The target is a carrier domain-containing protein from Eubacteriales, possibly a single domain of it.

Target sequence: MKEITKEEILEIVNSVQGVEVTINQCDDNLLELGLDSIKFIQIIVSLEETFECEIPDEKLLLTEMNSISKMLEVIQLAVSESNKSTFESSDI

Starting antibody Fv, numbered sequentially along each chain: VH: EVQLQQSGAELVKPGSSVKISCKTSGDSFKFGFMNWVKQSHGKSLEWIGNIFPGNGNTRYNQKFKGKATLTVDKSSSTAYIQLNSLTSEDSAVYYCARASRSLTLEYGYALAYWGQGTTLTVSS VL: DIVMTQSPASLSASVGDTVTITCRASEFIDNYLTWYQQKQGGSPQLLVYAASNLGDAVPSRFSGSGSGTQFSLKINRLQPEDFGTYYCQHSLTVLLAFGGGTKLEIK

Structure prediction before any mutation:
Amino acid sequence: MKEITKEEILEIVNSVQGVEVTINQCDDNLLELGLDSIKFIQIIVSLEETFECEIPDEKLLLTEMNSISKMLEVIQLAVSESNKSTFESSDI
Amino acid sequence: EVQLQQSGAELVKPGSSVKISCKTSGDSFKFGFMNWVKQSHGKSLEWIGNIFPGNGNTRYNQKFKGKATLTVDKSSSTAYIQLNSLTSEDSAVYYCARASRSLTLEYGYALAYWGQGTTLTVSS
Amino acid sequence: DIVMTQSPASLSASVGDTVTITCRASEFIDNYLTWYQQKQGGSPQLLVYAASNLGDAVPSRFSGSGSGTQFSLKINRLQPEDFGTYYCQHSLTVLLAFGGGTKLEIK
Repeated sequence: MKEITKEEILEIVNSVQGVEVTINQCDDNLLELGLDSIKFIQIIVSLEETFECEIPDEKLLLTEMNSISKMLEVIQLAVSESNKSTFESSDI
Repeated sequence: EVQLQQSGAELVKPGSSVKISCKTSGDSFKFGFMNWVKQSHGKSLEWIGNIFPGNGNTRYNQKFKGKATLTVDKSSSTAYIQLNSLTSEDSAVYYCARASRSLTLEYGYALAYWGQGTTLTVSS
Repeated sequence: DIVMTQSPASLSASVGDTVTITCRASEFIDNYLTWYQQKQGGSPQLLVYAASNLGDAVPSRFSGSGSGTQFSLKINRLQPEDFGTYYCQHSLTVLLAFGGGTKLEIK
């Protein structure tokens, strides 16, 4: 099972135009750093595209994903569920 | 080991366009910003911009907006810079560069890996 | 935008000398300052990261220091292979900027 890192999440978040989160801000509330709902959606799309996963609807809330660390937790679970589904359906 | 291999030197005429490639080997292409840097002969380094290969998102130094276009081809692990409307001021060595993924969280975006450089000469 | 100001622009020194190069950031960058060495005909090479950490295989005669906005690179007992150009760069964010460089020439 591939382990996802805070660095990977941070890079994706910082790939969104107008978002600049420093390395020491991984636990900071992104709303207080200027994240708006448009940028949040762009981050979600970027996370799903890069990790080839789907974030559950119940986790698509700013209260659940308002920091790099919280995004990491959600993405780790989403990728784990995707890998488990792929593993169970493939002949390995 | 991560290696960045750039395409060869280019000699072109003013007004034309050129596309320079940078192929990543030895690690993930998807993660880690690909940076492009210009160095005019005998002059300092200028950051052009970057692209995140995982989603294709770009950022540009304002000086290079409209001059440079950054793209990636994930299937070949290759990043590209296209330079348009070339003039003699675009003559330079162009580098691609990446930070070390294992060190970025602790050490920031220090560029650990550099391509060999591609010399572009624009002459009439 | 964070602007990096590097001094001196050029420096002449003899083998065995100790030299110091300085770099100033226009904004607070904590310790996220990187130094590169570029020898003639080569690509820049990572020398120091996070202000004071030596890159792989970098001799201990190199040392970096500073934090906030003021940084320096010190080279003790210069060797012939140390001549070249040195660049600072902030590495705090993905929006990078380089100093103007310091050309270190043999006297």

All structures and binding effects described here are computed, and however plausible they seem, none has been measured.

In the first trial, swapping in heavy-chain p.Asn55Asp is predicted to leave the antibody a weaker binder. In CDR-H2, Asn55 hydrogen-bonds to the target's Ser15 and Ser46, whereas the variant cannot be placed on the target with confidence. Aspartate has nearly the same shape, but it cannot donate a hydrogen bond and brings negative charge to an acidic surface. Either could account for the loss. The starting design remains the current lead.

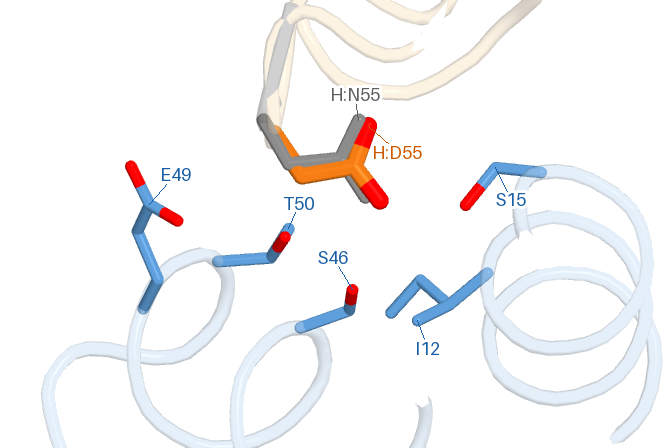
Heavy-chain p.Asn55Asp laid onto the earlier pose near target Ser15 and Ser46, with the old side chain gray, the new one orange and target residues blue. Throughout, dashed lines are the polar contacts of just the one model drawn; the description keeps to bonds found in a majority of the models.

The next mutant carries heavy-chain p.Phe33Trp, and its predicted binding is diminished. Phe33, in CDR-H1, lies against Glu11, Asn14 and Ser15 along a target helix. With tryptophan, no reliable pose emerges. The larger double ring may not fit the space that phenylalanine fills, and the edit is dropped.

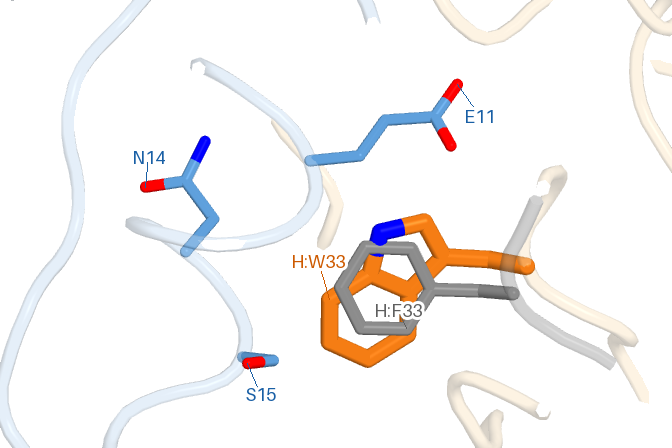
Heavy-chain p.Phe33Trp beside target Glu11, Asn14 and Ser15.

The predicted outcome for heavy-chain p.Phe52Tyr with light-chain p.Tyr32Asn, compared with the current lead, is a loss. Phe52, in CDR-H2, covers the target's Glu11, Ile12 and Ser15, while Tyr32, in CDR-L1, rests on target Ile23 and hydrogen-bonds to Asn24. One edit adds a hydroxyl and the other removes a whole ring. The variant's placement is uncertain, so we cannot tell which matters, and neither is kept.

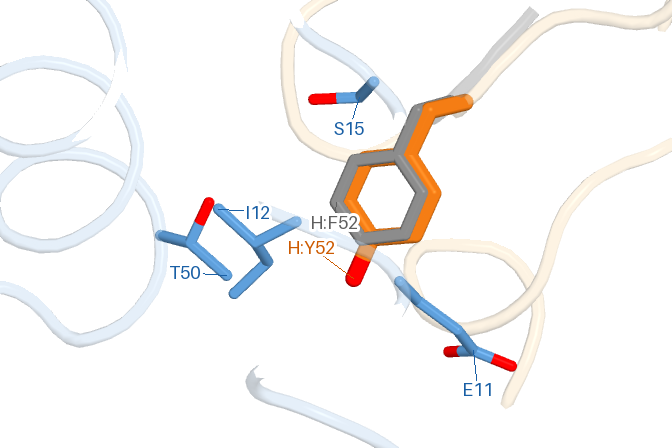
Heavy-chain p.Phe52Tyr with target Glu11, Ile12, Ser15 and Thr50.

Basically, heavy-chain p.Arg101Tyr pushes predicted binding upward. Arg101, in CDR-H3, forms a salt bridge with the target's Glu8 but also sits near the positive charge of target Lys2. Tyrosine instead lies against Glu8 and Glu11. Elsewhere, heavy-chain Phe31 gains contact with target Ile12, and heavy-chain Lys30 loses its salt bridge to target Glu52. Relief from repulsion and the fit of a flat ring plausibly outweigh the lost charge pairs. This variant becomes the current lead.

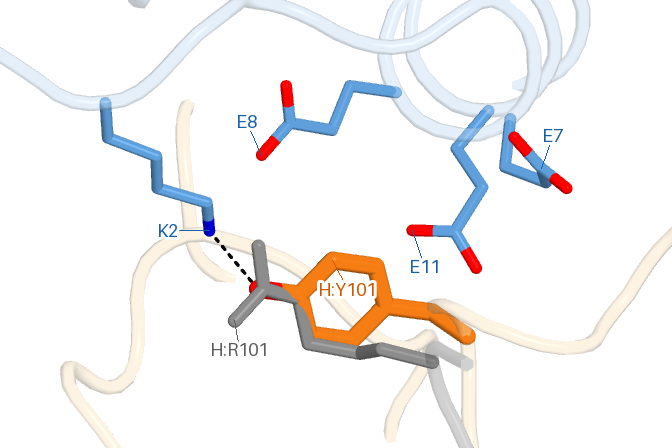
Heavy-chain p.Arg101Tyr among target Lys2, Glu7, Glu8 and Glu11.

As far as binding goes, combining heavy-chain p.Gly32Phe and p.Tyr109Phe with light-chain p.Thr93Ser is predicted to be highly detrimental. In the current lead, the Gly32 backbone hydrogen-bonds to the target's Glu11, Tyr109 bonds to Asn14 and touches Ile23, and Thr93 touches and bonds to Glu20. The variant has no dependable pose. A ring in place of glycine could crowd the helix, and phenylalanine lacks the hydroxyl of Tyr109, but no edit can be singled out. All are discarded.

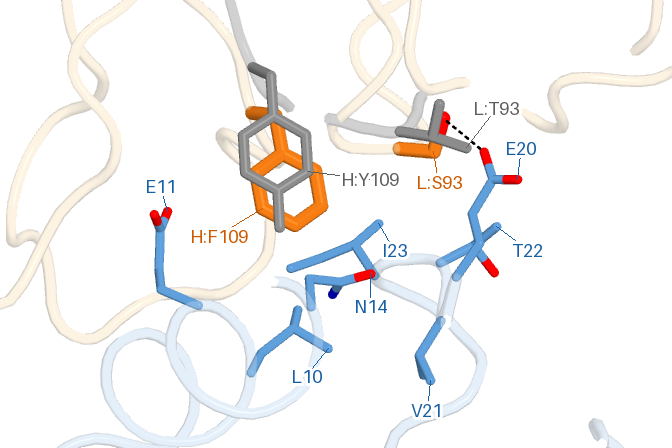
Heavy-chain p.Tyr109Phe and light-chain p.Thr93Ser near target Asn14, Glu20 and Ile23.

For the heavy-chain p.Glu106Tyr variant, predicted binding stays about the same. Neither glutamate nor tyrosine makes lasting contact with the target from this CDR-H3 position, which probably explains why so different a side chain matters so little. The current lead is unchanged.

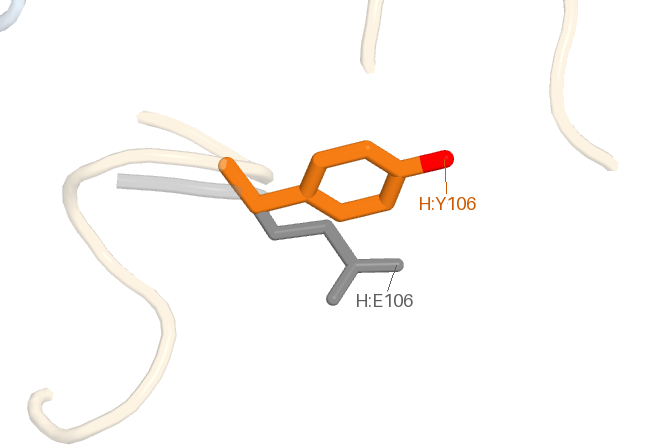
Heavy-chain p.Glu106Tyr, with no target residue close enough to draw.

Swapping in heavy-chain p.Phe52Tyr and p.Arg59Gln with light-chain p.Val94Pro is predicted to make the antibody a stronger binder. Tyr52 keeps the old ring's contacts and adds a hydrogen bond to the target's Glu11. Arg59 bonded to the target backbone at Asn14, Val16 and Val19; the shorter Gln59 retains the Asn14 bond and leans on Ser15. Pro94, like valine, touches Asn14.

Nearby, heavy-chain Asn55 gains contact with target Glu49 and a bond to Thr50, and heavy-chain Asn57 moves its Ser15 bond from backbone to side chain. Heavy-chain Phe31 and Tyr101 lose touch with Ile12 and Glu11, respectively. The edits share the credit and enter the current lead together. Since Tyr52 is evidently acceptable here, light-chain p.Tyr32Asn becomes the likelier cause of the earlier loss.

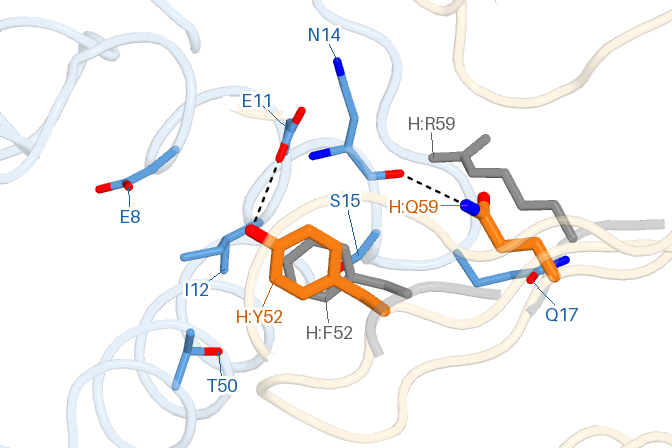
Heavy-chain p.Phe52Tyr and p.Arg59Gln near target Glu11, Ile12, Asn14 and Ser15.

In the heavy-chain p.Asn57Asp mutant, predicted binding is sharply diminished. Asn57 sits against the target's Ser15 and hydrogen-bonds to both it and Ser46, but the aspartate variant finds no convincing pose. As at position 55, this serine pair seems to suit a neutral amide that can both donate and accept hydrogen bonds. Asn57 stays.

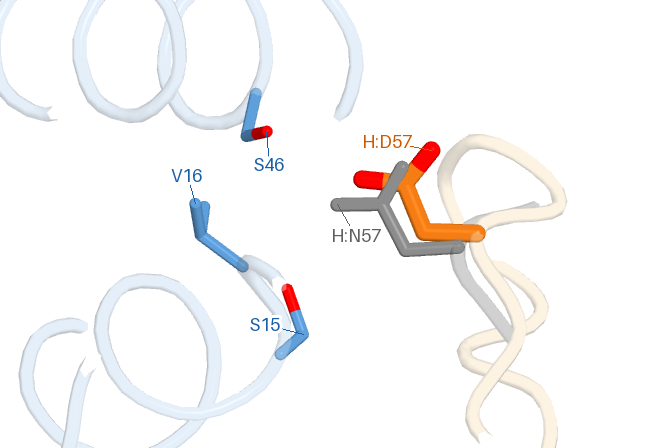
Heavy-chain p.Asn57Asp laid onto the earlier pose, with target Ser15, Val16 and Ser46.

Set against the current lead, the predicted outcome for heavy-chain p.Phe31Met is a large loss. Phe31, in CDR-H1, nestles against the target's Glu8, Thr50 and Phe51, bridging two helical stretches. With methionine, the complex cannot be modelled confidently. Methionine is also hydrophobic, so the site probably needs the breadth and rigidity of a ring. Phe31 is retained.

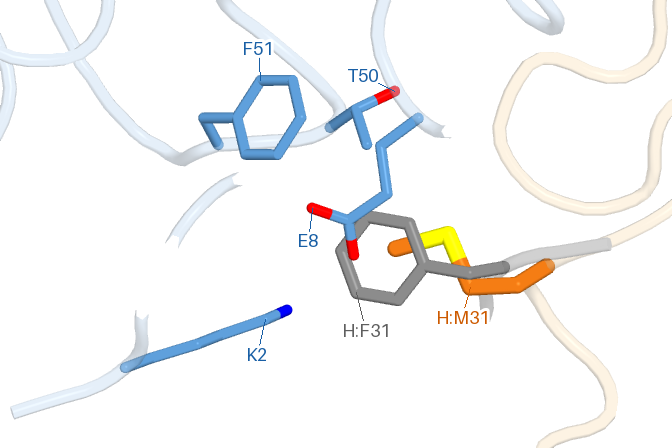
Heavy-chain p.Phe31Met with target Lys2, Glu8, Thr50 and Phe51.

In short, heavy-chain p.Phe33Leu pushes predicted binding steeply downward. Phe33 now rests on the target's Glu11 and Ser15, and the leucine variant has no trustworthy placement. With both a larger ring and a smaller branched chain faring worse, the position appears closely matched to phenylalanine, which stays.

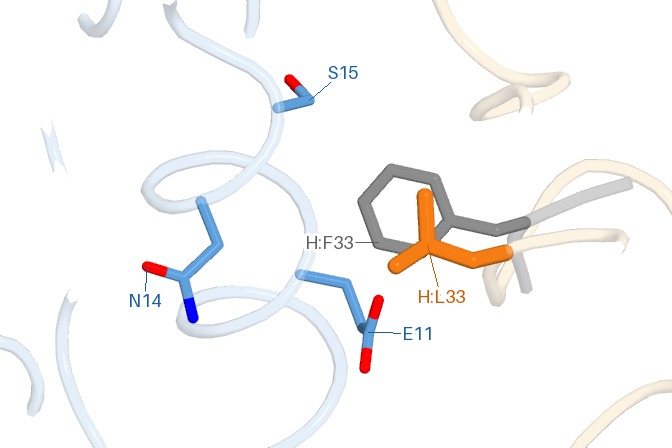
Heavy-chain p.Phe33Leu beside target Glu11, Asn14 and Ser15.

Where binding is concerned, heavy-chain p.Phe33Leu, p.Tyr101Phe and p.Thr104Ser together are predicted to be very damaging. Besides the Phe33 contacts, the current lead has Tyr101 against the target's Glu8, and Thr104 touching Glu7 and Ile23 while bonding to Glu11. The variant's pose is unresolved. Because p.Phe33Leu alone causes a large loss, we learn little about removing the tyrosine hydroxyl or the threonine methyl. None is kept.

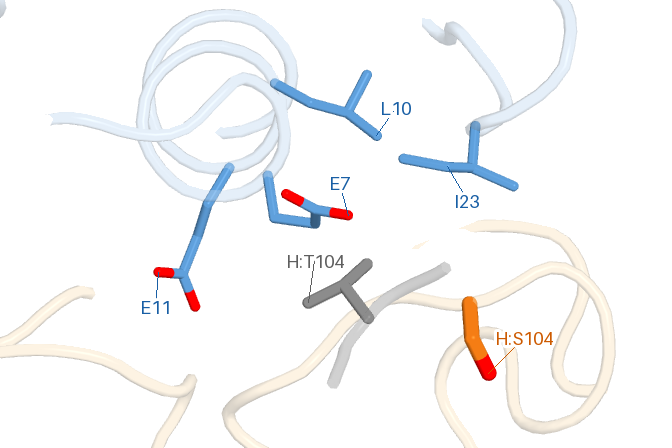
Heavy-chain p.Thr104Ser among target Glu7, Leu10, Glu11 and Ile23.

For the light-chain p.Thr93Tyr variant, predicted binding improves. By this stage Thr93, in CDR-L3, only grazes the target's Glu20. Tyrosine reaches further and lies against both Glu20 and Thr22. A broad ring with a polar tip probably suits this polar loop, covering surface that threonine leaves open. The edit joins the current lead.

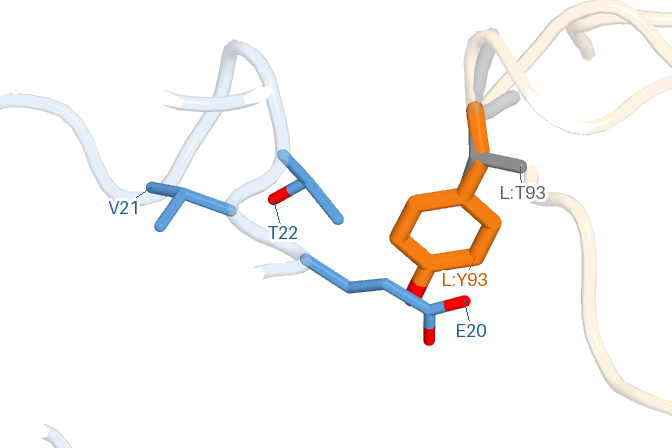
Light-chain p.Thr93Tyr against target Glu20, Val21 and Thr22.

Swapping in heavy-chain p.Ser102Tyr and p.Glu106Tyr is expected to leave the antibody a much weaker binder. Neither original residue holds a stable contact with the target, yet the variant cannot be positioned reliably, so the contacts offer no explanation. Since p.Glu106Tyr was neutral earlier, bulk at position 102 may be disturbing CDR-H3 itself. The pair is dropped.

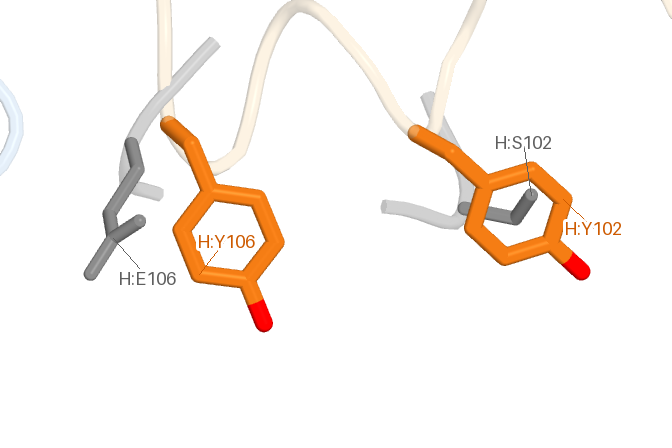
Heavy-chain p.Ser102Tyr and p.Glu106Tyr, with no target residue near enough to show.

With heavy-chain p.Leu105Gly and p.Glu106Tyr, the mutant's predicted binding is enhanced. Leu105 touched the target's Glu7 and Ile23, whereas neither new residue engages the target consistently. Light-chain Asp30 also loses a hydrogen bond to target Asn24, and light-chain Tyr32 loses contact with Ile23. These changes do not explain a gain. Glycine might let CDR-H3 adopt a more comfortable shape, but it is never tested alone. Both edits pass into the current lead.

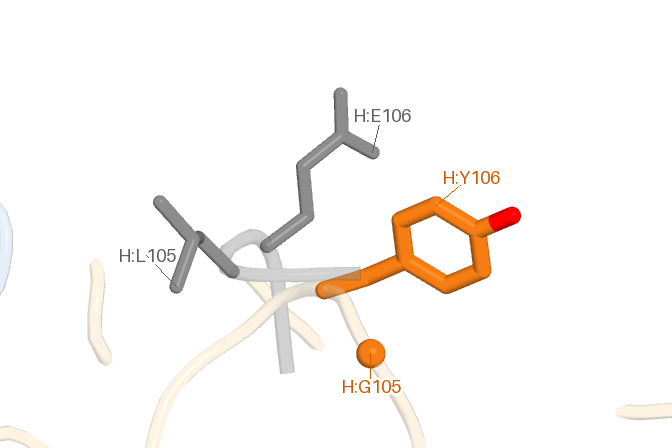
Heavy-chain p.Leu105Gly and p.Glu106Tyr, with the old binder laid onto the new pose and no target residue close enough to draw.

The computed outcome for heavy-chain p.Tyr52Val, relative to the current lead, is a heavy loss. Tyr52 spans the target's Glu11, Ile12 and Ser15 and hydrogen-bonds to Glu11; with valine, no credible pose is found. Valine has neither the reach nor the hydroxyl, and probably leaves a gap over the helix. Tyr52 stays.

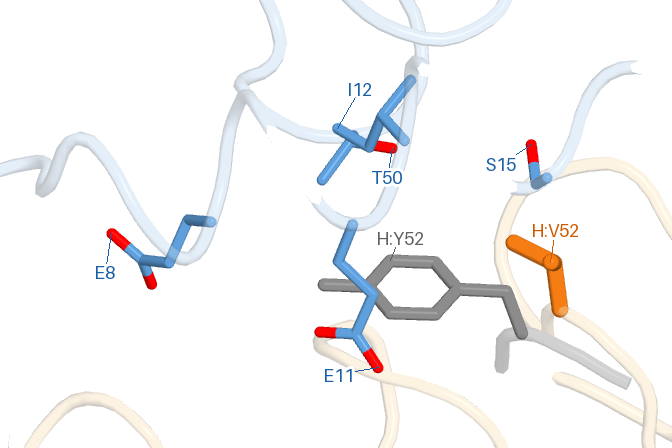
Heavy-chain p.Tyr52Val laid onto the earlier pose, near target Glu11, Ile12 and Ser15.

Taken together, heavy-chain p.Lys30Ser and p.Tyr101Met with light-chain p.Leu92Gln push predicted binding downward. Lys30 rests on the target's Thr50 and bonds to its backbone, while serine makes no persistent contact. Met101 touches Glu8 as well as Glu11, which Tyr101 contacts in the current lead, and Gln92 keeps leucine's contact with Thr22. Heavy-chain Thr104 and Tyr109 also gain contacts with Glu11. Losing the hold on Thr50 is a plausible cause, though it is not isolated. The set is rejected.

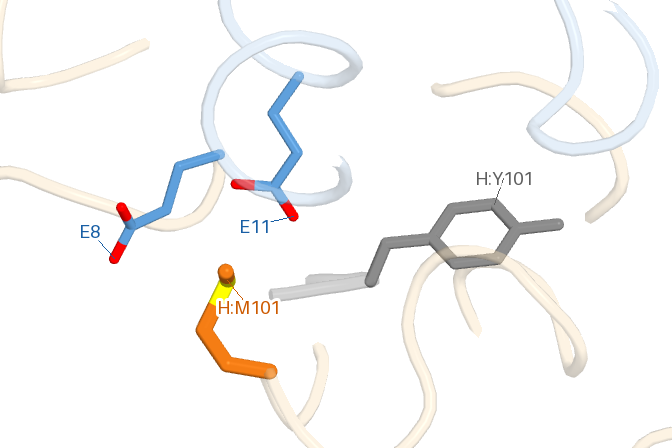
Heavy-chain p.Tyr101Met beside target Glu8 and Glu11, with the old binder laid onto the new pose.

As for binding the target, heavy-chain p.Phe31Lys and p.Asn57Thr with light-chain p.Tyr93Asp are predicted to be severely detrimental. The edits remove the ring against the target's Thr50 and Phe51, the amide bonded to Ser15 and Ser46, and the ring over Glu20 and Thr22. The variant's position on the target is left in doubt. Aspartate might also repel Glu20, but any of these changes could be responsible, and none is carried forward.

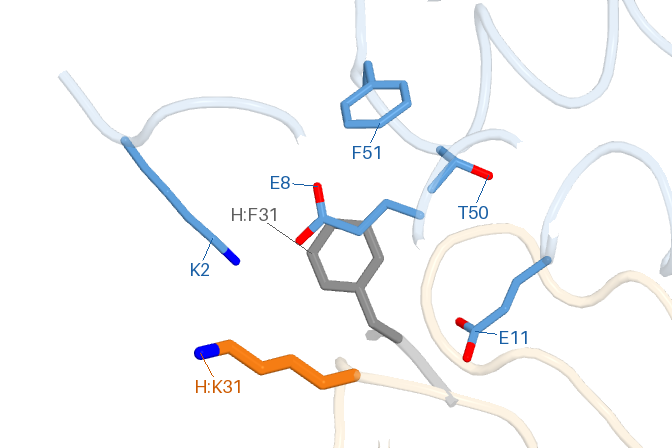
Heavy-chain p.Phe31Lys laid onto the earlier pose, near target Glu8, Thr50 and Phe51.

For the variant with heavy-chain p.Tyr52Arg and p.Ser102Gln, predicted binding deteriorates greatly. Tyr52 covers the target helix and bonds to Glu11, Ser102 has no regular target contact, and the variant yields no secure pose. Arginine could in principle pair with Glu11, but may replace the ring poorly over Ile12. Position 102 is also enlarged again, so the cause stays ambiguous. Neither edit is kept.

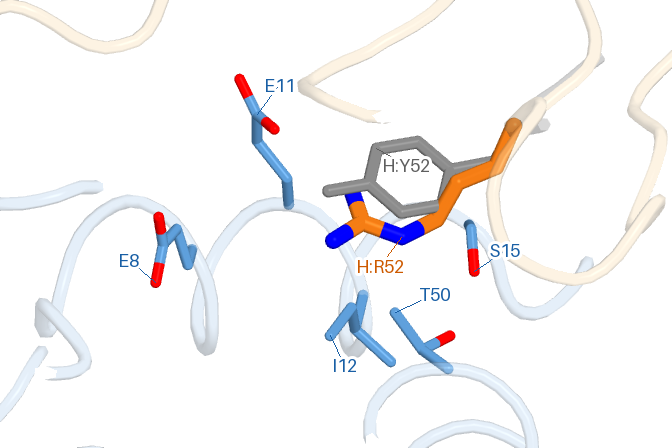
Heavy-chain p.Tyr52Arg laid onto the earlier pose, near target Glu11, Ile12 and Ser15.

The best design overall is therefore the current lead, carrying heavy-chain p.Phe52Tyr, p.Arg59Gln, p.Arg101Tyr, p.Leu105Gly and p.Glu106Tyr with light-chain p.Thr93Tyr and p.Val94Pro. It is predicted to bind far better than the starting design, and its interface is modelled with confidence.

Final sequence: VH: EVQLQQSGAELVKPGSSVKISCKTSGDSFKFGFMNWVKQSHGKSLEWIGNIYPGNGNTQYNQKFKGKATLTVDKSSSTAYIQLNSLTSEDSAVYYCARASYSLTGYYGYALAYWGQGTTLTVSS VL: DIVMTQSPASLSASVGDTVTITCRASEFIDNYLTWYQQKQGGSPQLLVYAASNLGDAVPSRFSGSGSGTQFSLKINRLQPEDFGTYYCQHSLYPLLAFGGGTKLEIK

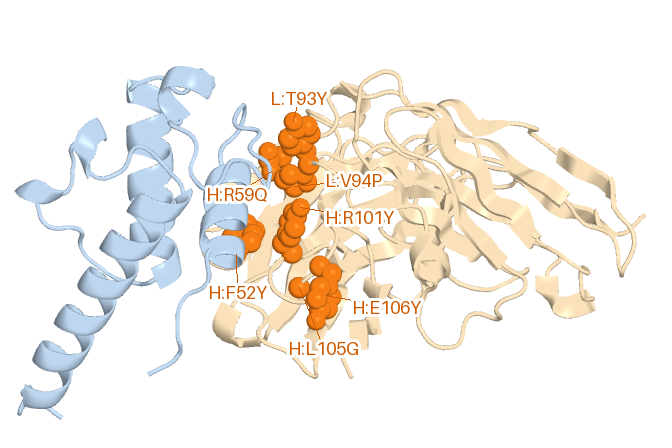
The whole final complex, with the target pale blue, the binder pale orange and side chains that differ from the start as orange spheres.

For this target, the predictions favor aromatic rings and neutral hydrogen-bonding groups around the helix running from Glu8 to Ser15. On the heavy chain, that means phenylalanine at 31, reaching target Thr50 and Phe51, phenylalanine at 33, and tyrosine at 52 and 101 against target Glu11. Asparagines at 55 and 57 serve the target's Ser15, Ser46 and Thr50. Heavy-chain Lys30, Gly32, Gln59 and Tyr109 add hydrogen bonds, though their individual worth is untested. On the light chain, tyrosine at 93 is favored over the target's Glu20 and Thr22.

The predictions disfavor aspartate at heavy-chain 55 or 57, loss of the ring at 31, 33 or 52, and tryptophan at 33. More tentatively, they argue against enlarging heavy-chain 32 or 102. Although the target is acidic, they do not simply favor positive charge: beside target Lys2, a neutral ring fares better than an arginine with a salt bridge.